User: A lysine on one helix sits amid the site on my target, an HxlR family transcriptional regulator from Bacillota. How does my antibody Fv engage it?

Target: MSKLKEEYSYSLDIYMDLIGGKWKLRILYHLSNGTKRFGELKKLLGSITEKTLTQQLRELEQDKLIIRTVYNEVPPRVEYSMAEYCTDLLPIFKEICIWSIKYAKDNNIQINS

Starting Fv: VH: EVQLVQSGAEVKKPGESLKISCKGSGYNVSFDYAAWVRQMPGKGLEWMGMIYLKRSVTRYSPSFQGQVTISADKSITTAYLQWSSLKASDTAMYYCARLNIPFSSESYYWGQGTLVTVSS VL: DIVMTQTPLSSPVTLGQPASISCRSSQSLLLGFGDMDLSWLQQRPGQPPRLLIYKASNRASGVPDRFSGSGAGTDFTLKISRVEAEDVGVYYCMQGLMYPYTFGGGTKVEIK

Predicted structure:
Amino acid sequence: MSKLKEEYSYSLDIYMDLIGGKWKLRILYHLSNGTKRFGELKKLLGSITEKTLTQQLRELEQDKLIIRTVYNEVPPRVEYSMAEYCTDLLPIFKEICIWSIKYAKDNNIQINS
Amino acid sequence: EVQLVQSGAEVKKPGESLKISCKGSGYNVSFDYAAWVRQMPGKGLEWMGMIYLKRSVTRYSPSFQGQVTISADKSITTAYLQWSSLKASDTAMYYCARLNIPFSSESYYWGQGTLVTVSS
Amino acid sequence: DIVMTQTPLSSPVTLGQPASISCRSSQSLLLGFGDMDLSWLQQRPGQPPRLLIYKASNRASGVPDRFSGSGAGTDFTLKISRVEAEDVGVYYCMQGLMYPYTFGGGTKVEIK
Repeated sequence: MSKLKEEYSYSLDIYMDLIGGKWKLRILYHLSNGTKRFGELKKLLGSITEKTLTQQLRELEQDKLIIRTVYNEVPPRVEYSMAEYCTDLLPIFKEICIWSIKYAKDNNIQINS
Repeated sequence: EVQLVQSGAEVKKPGESLKISCKGSGYNVSFDYAAWVRQMPGKGLEWMGMIYLKRSVTRYSPSFQGQVTISADKSITTAYLQWSSLKASDTAMYYCARLNIPFSSESYYWGQGTLVTVSS
Repeated sequence: DIVMTQTPLSSPVTLGQPASISCRSSQSLLLGFGDMDLSWLQQRPGQPPRLLIYKASNRASGVPDRFSGSGAGTDFTLKISRVEAEDVGVYYCMQGLMYPYTFGGGTKVEIK
């Protein structure tokens, strides 16, 4: 079930309901690199449980941030991709990444590869 | 098929203005950044800056800030590089490069180049 | 600014033999959640640059599989497994992590 309301007092609360939490930004990041299957996402996300990933993907699909595609093959193939209209968020995420690197440098926080 | 076509070679005198263009086709403009790259004769590549066409947001290399203007007309998928007053040291090949949004950056397309010659 | 250092400056190579080009950045190129924002470009004589490799190790569309990229953090390598005549040109690494974006100084690959 989407967390979205019919009205909000503040615009940033919309963003928090859409993308907030530990996993949704990470999922969107990996889908920006291309279409993924459930198992691929689970592996990329590491410690996420199947139950949590299922719920996160359901919410992202309901909020129209991703597309779930089922191919009629034997066995069926299910893939996830980023919805076109939400790709406008990617430049914003890049700027957050840049800001975070500068903040870490200024505050002696180590970013390990 | 993605195609980038830059405007033709220019021969100019110091002090003249110039606006060169880079028109793209065959891709979704909503994901389009246009960068300008200078290559002086016999030298390597220098990133001058870029524009996110959808929002008309620009970034300049500090070396080129205030020296050039980068702009775009997204309705015709065209980016521009502009000088108000050319110098002889502006003689170079100028490439446009168009790339997808950063996190989906599997494509980086290059125009054919525009030779700008500035001489007295 | 992130400094990109390429070696060697020139790589003469016998046709059919491998070539290896190194690129070192002055800071980690780690982007987001695990990618390296390092690209390799090829510039053949008289031609514009062409993307070969993005995100350190991914071949761009239409790039032959004799080209491969590897590396992480600050240390990256482009390999050509068997150099062909069409591979002659200058190769550049490029970082797209922080503004201004920066290039290595280039490595000229030529047939000896």

Advisor: That is target Lys94, met by CDR-H3 of the heavy chain (HC) and by CDR-L1 and CDR-L3 of the light chain (LC). Numbering is sequential along each chain. All structures and binding effects here are computed, not measured. Each variant is compared with the reference, the best design so far.

User: Does HC K54V with LC G34A and Y99D give the target a stronger partner?

Advisor: No, a far weaker one is predicted. HC Val54 loses the lysine's salt bridge to target Asp88, and LC Asp99 loses the tyrosine's packing against target Ile98. LC position 34 only grazes the target either way.

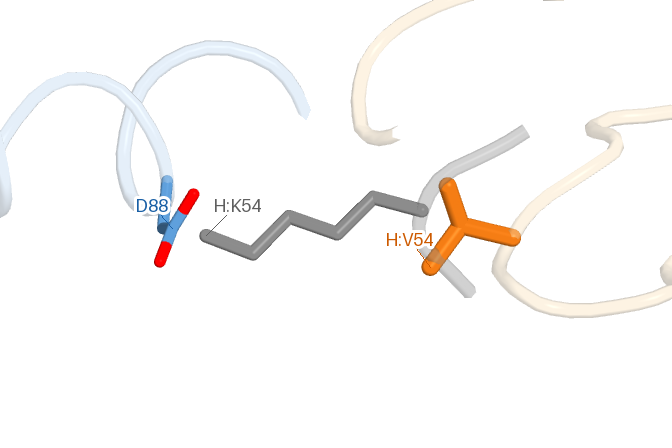
HC K54V near target Asp88, with the old side chain gray, the new one orange and target residues blue. Dashes in these pictures mark polar contacts in a single prediction; some don't hold up in repeat predictions, and the text doesn't count them.

User: What's the verdict on HC Y52F with LC L31N?

Advisor: Favourable: predicted binding improves, making this the reference. LC Asn31 hydrogen-bonds to target Tyr29, where leucine used its backbone, and gives up packing on target Lys94. HC Phe52 stays against target Pro91 but loses the hydroxyl's bond to Asp88. Neither mutation can be credited alone.

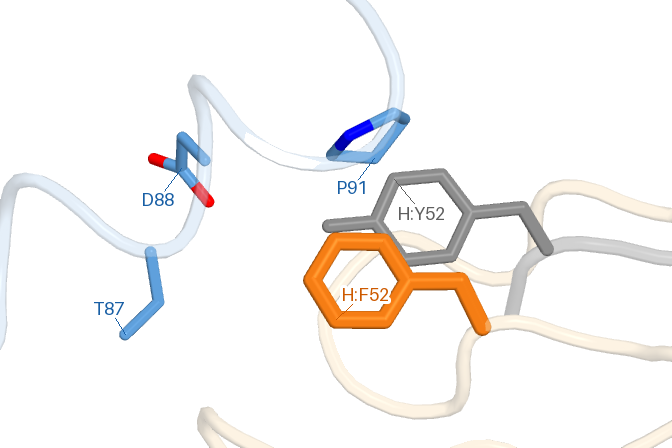
HC Y52F beside target Thr87, Asp88 and Pro91.

User: Is binding diminished in the HC N100L, S104N variant?

Advisor: Yes, in the prediction it is. HC Asn104 gains a backbone hydrogen bond to target Asn33, but HC Leu100 loses the asparagine's faint contacts. Between them, HC Ile101 leaves target Ser32 and HC Pro102 loses its bond to target Lys94, suggesting a shifted loop.

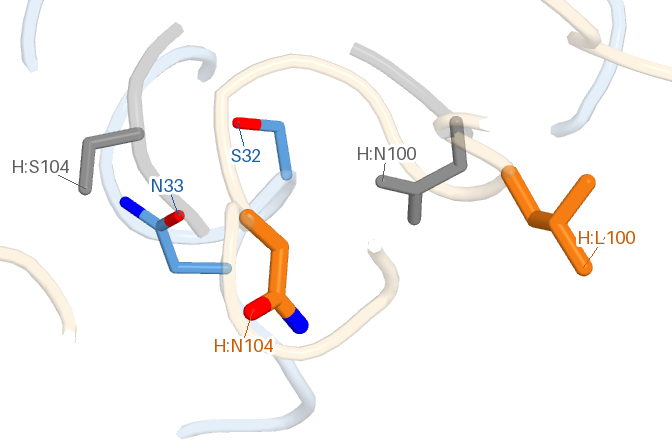
HC S104N and N100L near target Ser32 and Asn33, with the old binder laid onto the new pose.

User: I'm considering ordering HC Y33F and S105R with LC D35S. Does it bind better or worse?

Advisor: Far worse, as modelled. LC Asp35 hydrogen-bonds to target Tyr29 in the reference, while both HC positions only brush the target. The variant has no reliable placement, so its contacts cannot explain the drop.

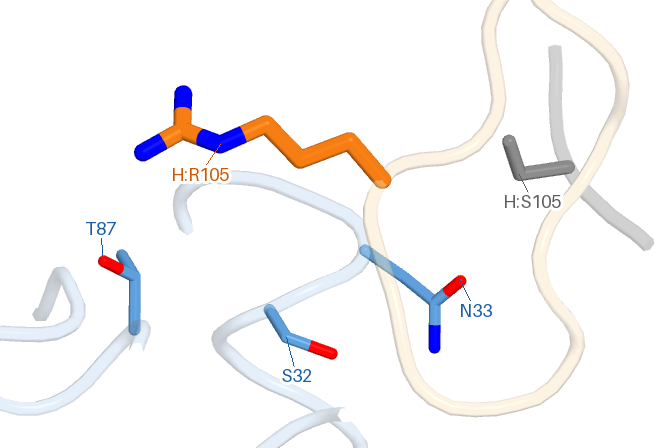
HC S105R near target Ser32, Asn33 and Thr87, with the variant laid onto the earlier pose.

User: Does HC N28D with LC D37T and Y99F make a stronger partner?

Advisor: No, a much weaker one is expected. In the reference, LC Tyr99 lies against target Lys94 and Ile98, LC Asp37 grazes that lysine, and HC Asn28 makes no lasting contact. The variant's pose is too uncertain to reveal a cause.

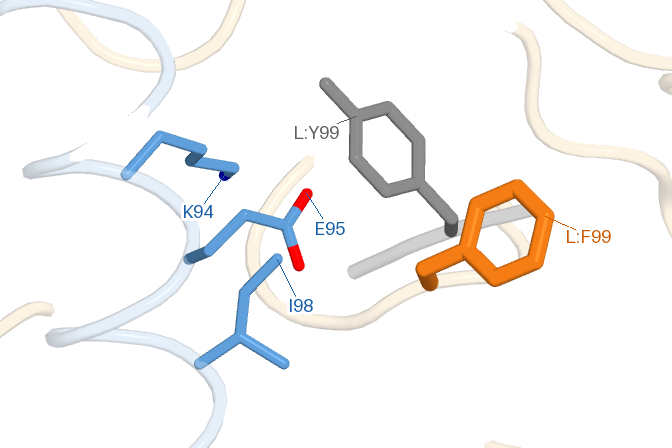
LC Y99F beside target Lys94, Glu95 and Ile98.

User: What's the verdict on HC S104N with LC L30D?

Advisor: Favourable: computed binding improves, and this becomes the reference. LC Leu30 simply rests against target Ser113, whereas aspartate hydrogen-bonds to its side chain and backbone and also contacts target Ile111. The backbone of LC Gly34 bonds to that serine too. HC position 104 still only skims target Asn33, so the polar match is the likelier cause, though it isn't isolated.

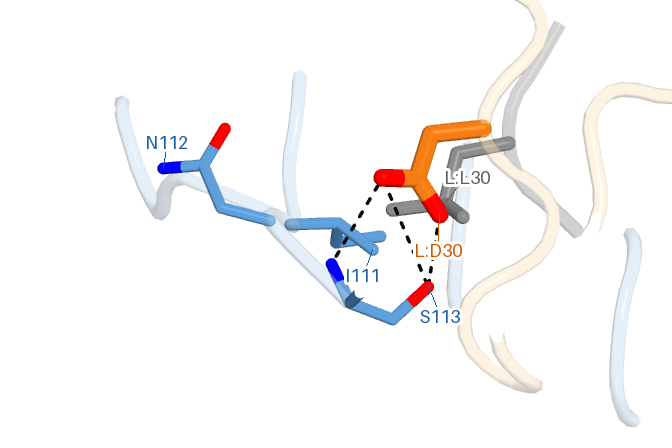
LC L30D beside target Ile111, Asn112 and Ser113.

User: Is binding diminished with HC Y33W and LC L97E?

Advisor: Yes, predicted binding falls sharply. LC Glu97 loses the leucine's packing against target Ile101 and its backbone bond to target Lys94; a charge probably suits that nonpolar spot poorly. HC Trp33 keeps the tyrosine's contact with target Pro91.

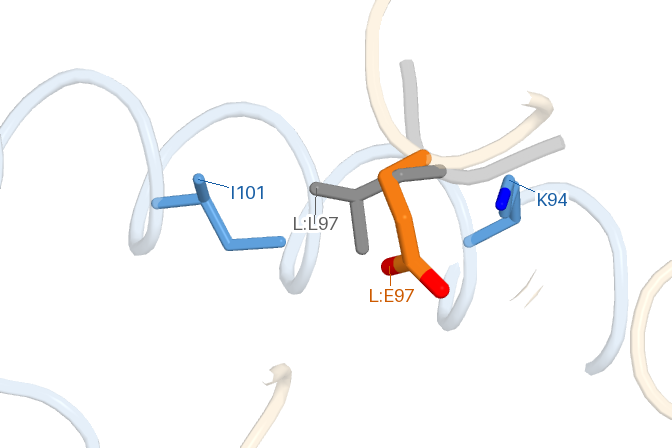
LC L97E near target Lys94 and Ile101.

User: Would HC I101W with LC G32P bind better or worse than the reference?

Advisor: Worse; modelled binding drops steeply. HC Trp101 keeps target Ser32 but loses Leu90. LC Pro32 reaches target Cys97 and Ile101, yet its loop loses packing on target Ile111 and hydrogen bonds to Ser113, perhaps because proline restricts the backbone.

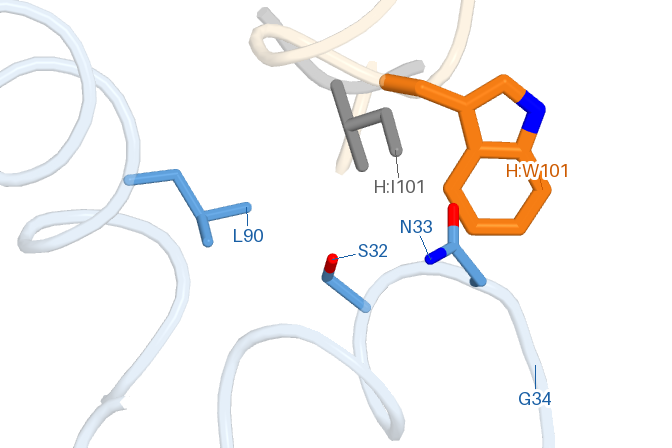
HC I101W among target Ser32, Asn33, Gly34 and Leu90.

User: Do HC Y33F and F52V with LC G32D give a stronger partner?

Advisor: No, a far weaker one by prediction. Both HC positions still touch target Pro91, but the smaller valine loses target Asp88. LC Asp32, like glycine, makes little contact, while LC Asp30 again loses target Ile111 and the Ser113 backbone.

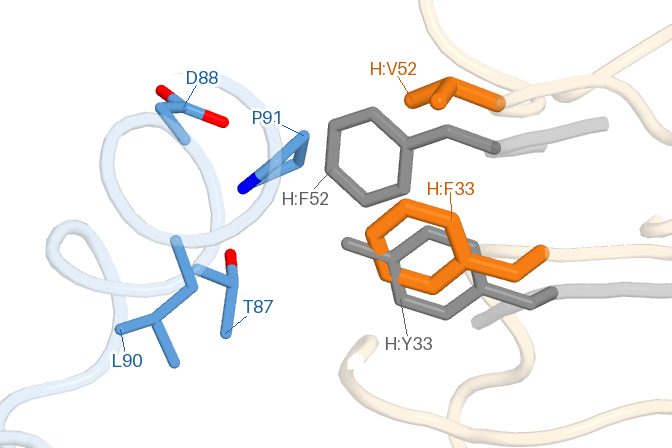
HC F52V and Y33F near target Thr87, Asp88, Leu90 and Pro91.

User: What's the verdict on HC P102T with LC G32P and G96D?

Advisor: Unfavourable, with much weaker binding expected. HC Thr102 gives up the proline's hold on target Leu90 and Lys94. LC Pro32 again meets target Cys97 and Ile101 as LC Asp30 leaves target Ile111. LC Asp96 retains the glycine's backbone bond to target Lys94.

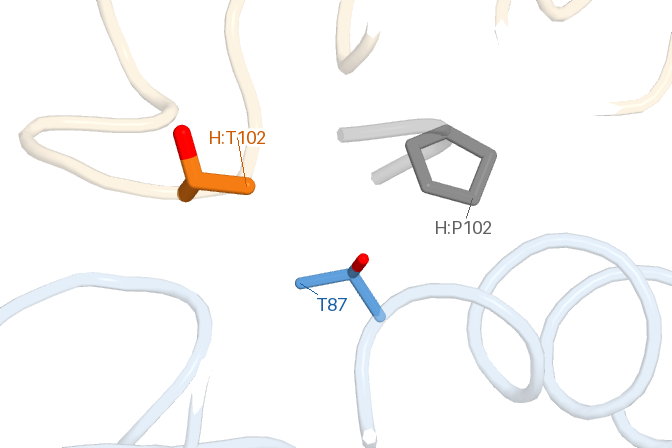
HC P102T near target Thr87, with the old binder laid onto the new pose.

User: Is binding diminished in the HC F52Y, V57I, L99Y variant?

Advisor: No; it is predicted to be enhanced, and this becomes the reference. The restored hydroxyl of HC Tyr52 bonds to target Asp88 and the Thr87 backbone. HC Ile57 reaches target Pro91, which the shorter valine misses, and HC Lys54 adds a salt bridge to target Glu84. HC position 99 makes no lasting contact either way. Phenylalanine at HC position 52 also appears in an improved variant, so the hydroxyl's own worth is unsettled.

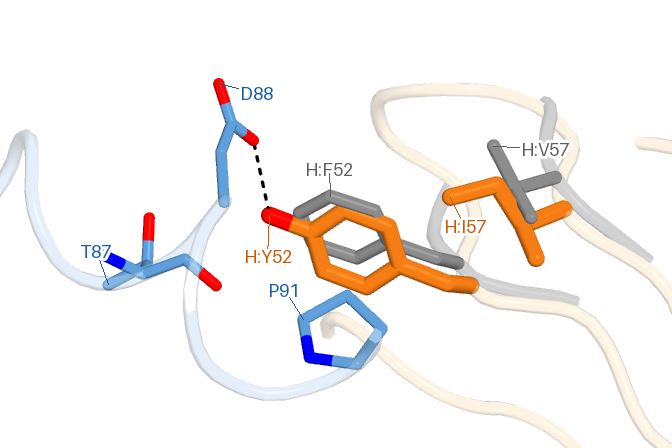
HC F52Y and V57I beside target Thr87, Asp88 and Pro91.

User: I might order HC R55E with LC D30K. Does it bind better or worse?

Advisor: Worse; computed binding drops. HC Glu55 replaces a salt bridge to target Asp88 with a nearby like charge, which probably repels. LC Lys30 bonds to the backbone of target Asn112 but loses the aspartate's hydrogen bonds to target Ser113.

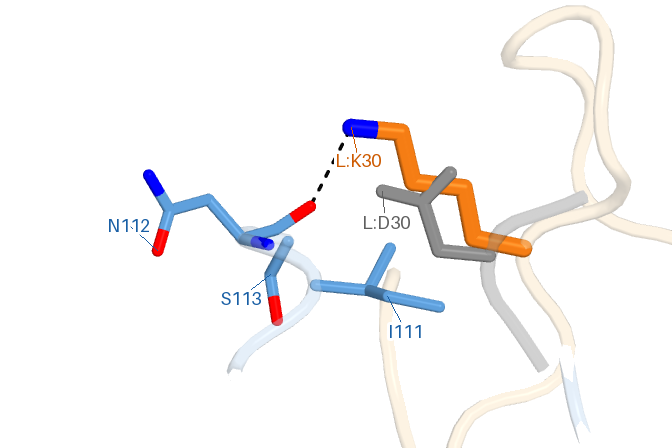
LC D30K beside target Ile111, Asn112 and Ser113.

User: Does HC Y52N with LC K55T give the target a stronger partner?

Advisor: No, a weaker one is predicted. HC Asn52 keeps target Pro91 but lacks the tyrosine's hydrogen bonds, and HC Arg55 loses its salt bridge to target Asp88. LC Thr55, shorter than lysine, loses the bond to target Asn33.

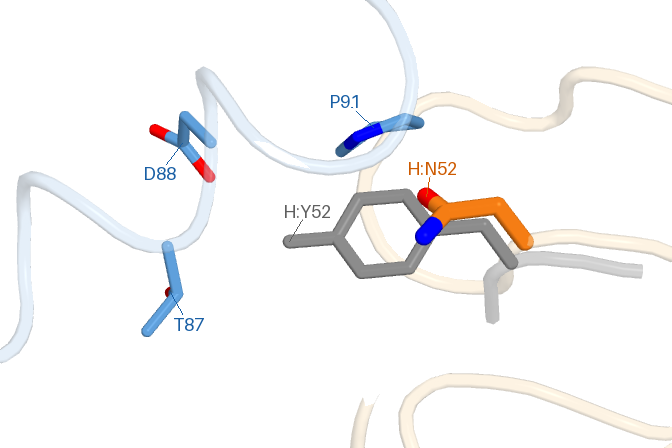
HC Y52N near target Thr87, Asp88 and Pro91.

User: What's the verdict on HC P102E and F103S?

Advisor: Unfavourable, with far weaker modelled binding. Proline and phenylalanine together cover target Tyr29, Leu90, Phe93 and Lys94. Glutamate merely grazes target Glu84 and serine holds nothing, suggesting this patch needs nonpolar side chains.

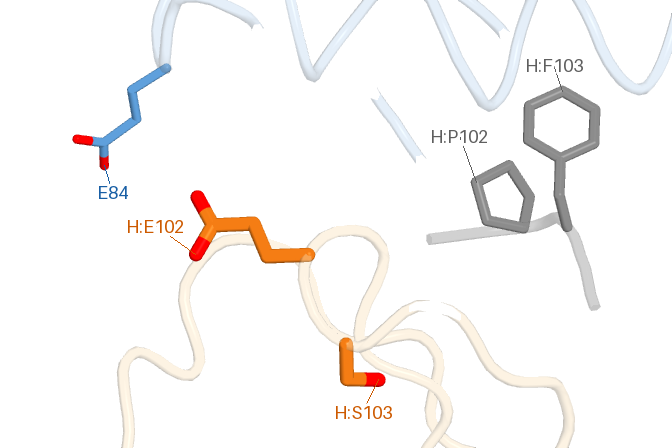
HC F103S and P102E with target Glu84, the old binder laid onto the new pose.

User: Is binding diminished with LC G32P and M98Q?

Advisor: Yes, it is expected to weaken. LC Gln98 contacts target Ile98, where methionine meets target Lys102. LC Pro32 again gains target Cys97 and Ile101, while LC Asp30 loses target Ile111 and the Ser113 backbone.

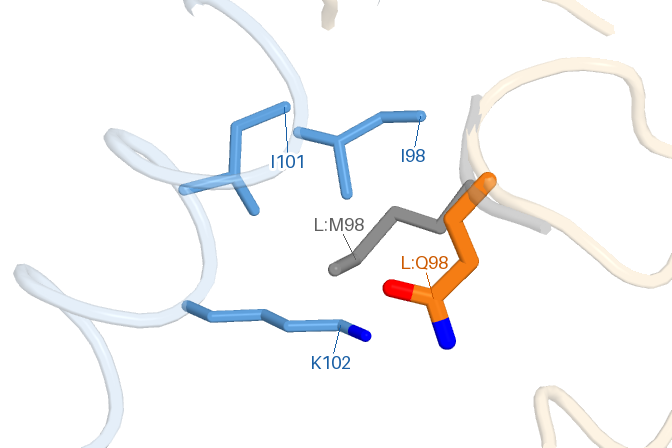
LC M98Q near target Ile98, Ile101 and Lys102.

User: Which design is best overall?

Advisor: The one carrying HC V57I, L99Y and S104N with LC L30D and L31N, with HC position 52 back at tyrosine. Its predicted binding is far better than the start's, and its interface is modelled with confidence.

Final Fv: VH: EVQLVQSGAEVKKPGESLKISCKGSGYNVSFDYAAWVRQMPGKGLEWMGMIYLKRSITRYSPSFQGQVTISADKSITTAYLQWSSLKASDTAMYYCARYNIPFNSESYYWGQGTLVTVSS VL: DIVMTQTPLSSPVTLGQPASISCRSSQSLDNGFGDMDLSWLQQRPGQPPRLLIYKASNRASGVPDRFSGSGAGTDFTLKISRVEAEDVGVYYCMQGLMYPYTFGGGTKVEIK

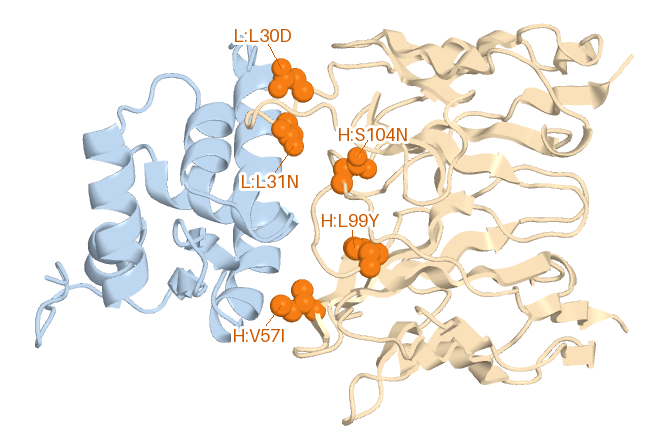
The final complex, with the target pale blue, the binder pale orange and side chains that differ from the start as orange spheres.

User: What does this target want from a binder?

Advisor: The mutations come in groups, so individual roles are inferred. Around target Glu84 and Asp88, the predictions favour positive charges, HC Lys54 and Arg55, with an aromatic ring at HC position 52 and HC Ile57 against target Pro91. They favour nonpolar HC Ile101, Pro102 and Phe103 across target Tyr29, Leu90, Phe93 and Lys94, with LC Leu97 and Tyr99 covering target Ile101 and Ile98.

In CDR-L1, they favour short hydrogen-bonding side chains: LC Asp30 for target Ser113, and LC Asn31 and Asp35 for target Tyr29. LC Gly32 seems worth keeping, since every variant with proline or aspartate there loses contacts at LC Asp30. They argue against an acid facing target Asp88, a small residue at HC position 52, and polar or charged replacements on the nonpolar patches.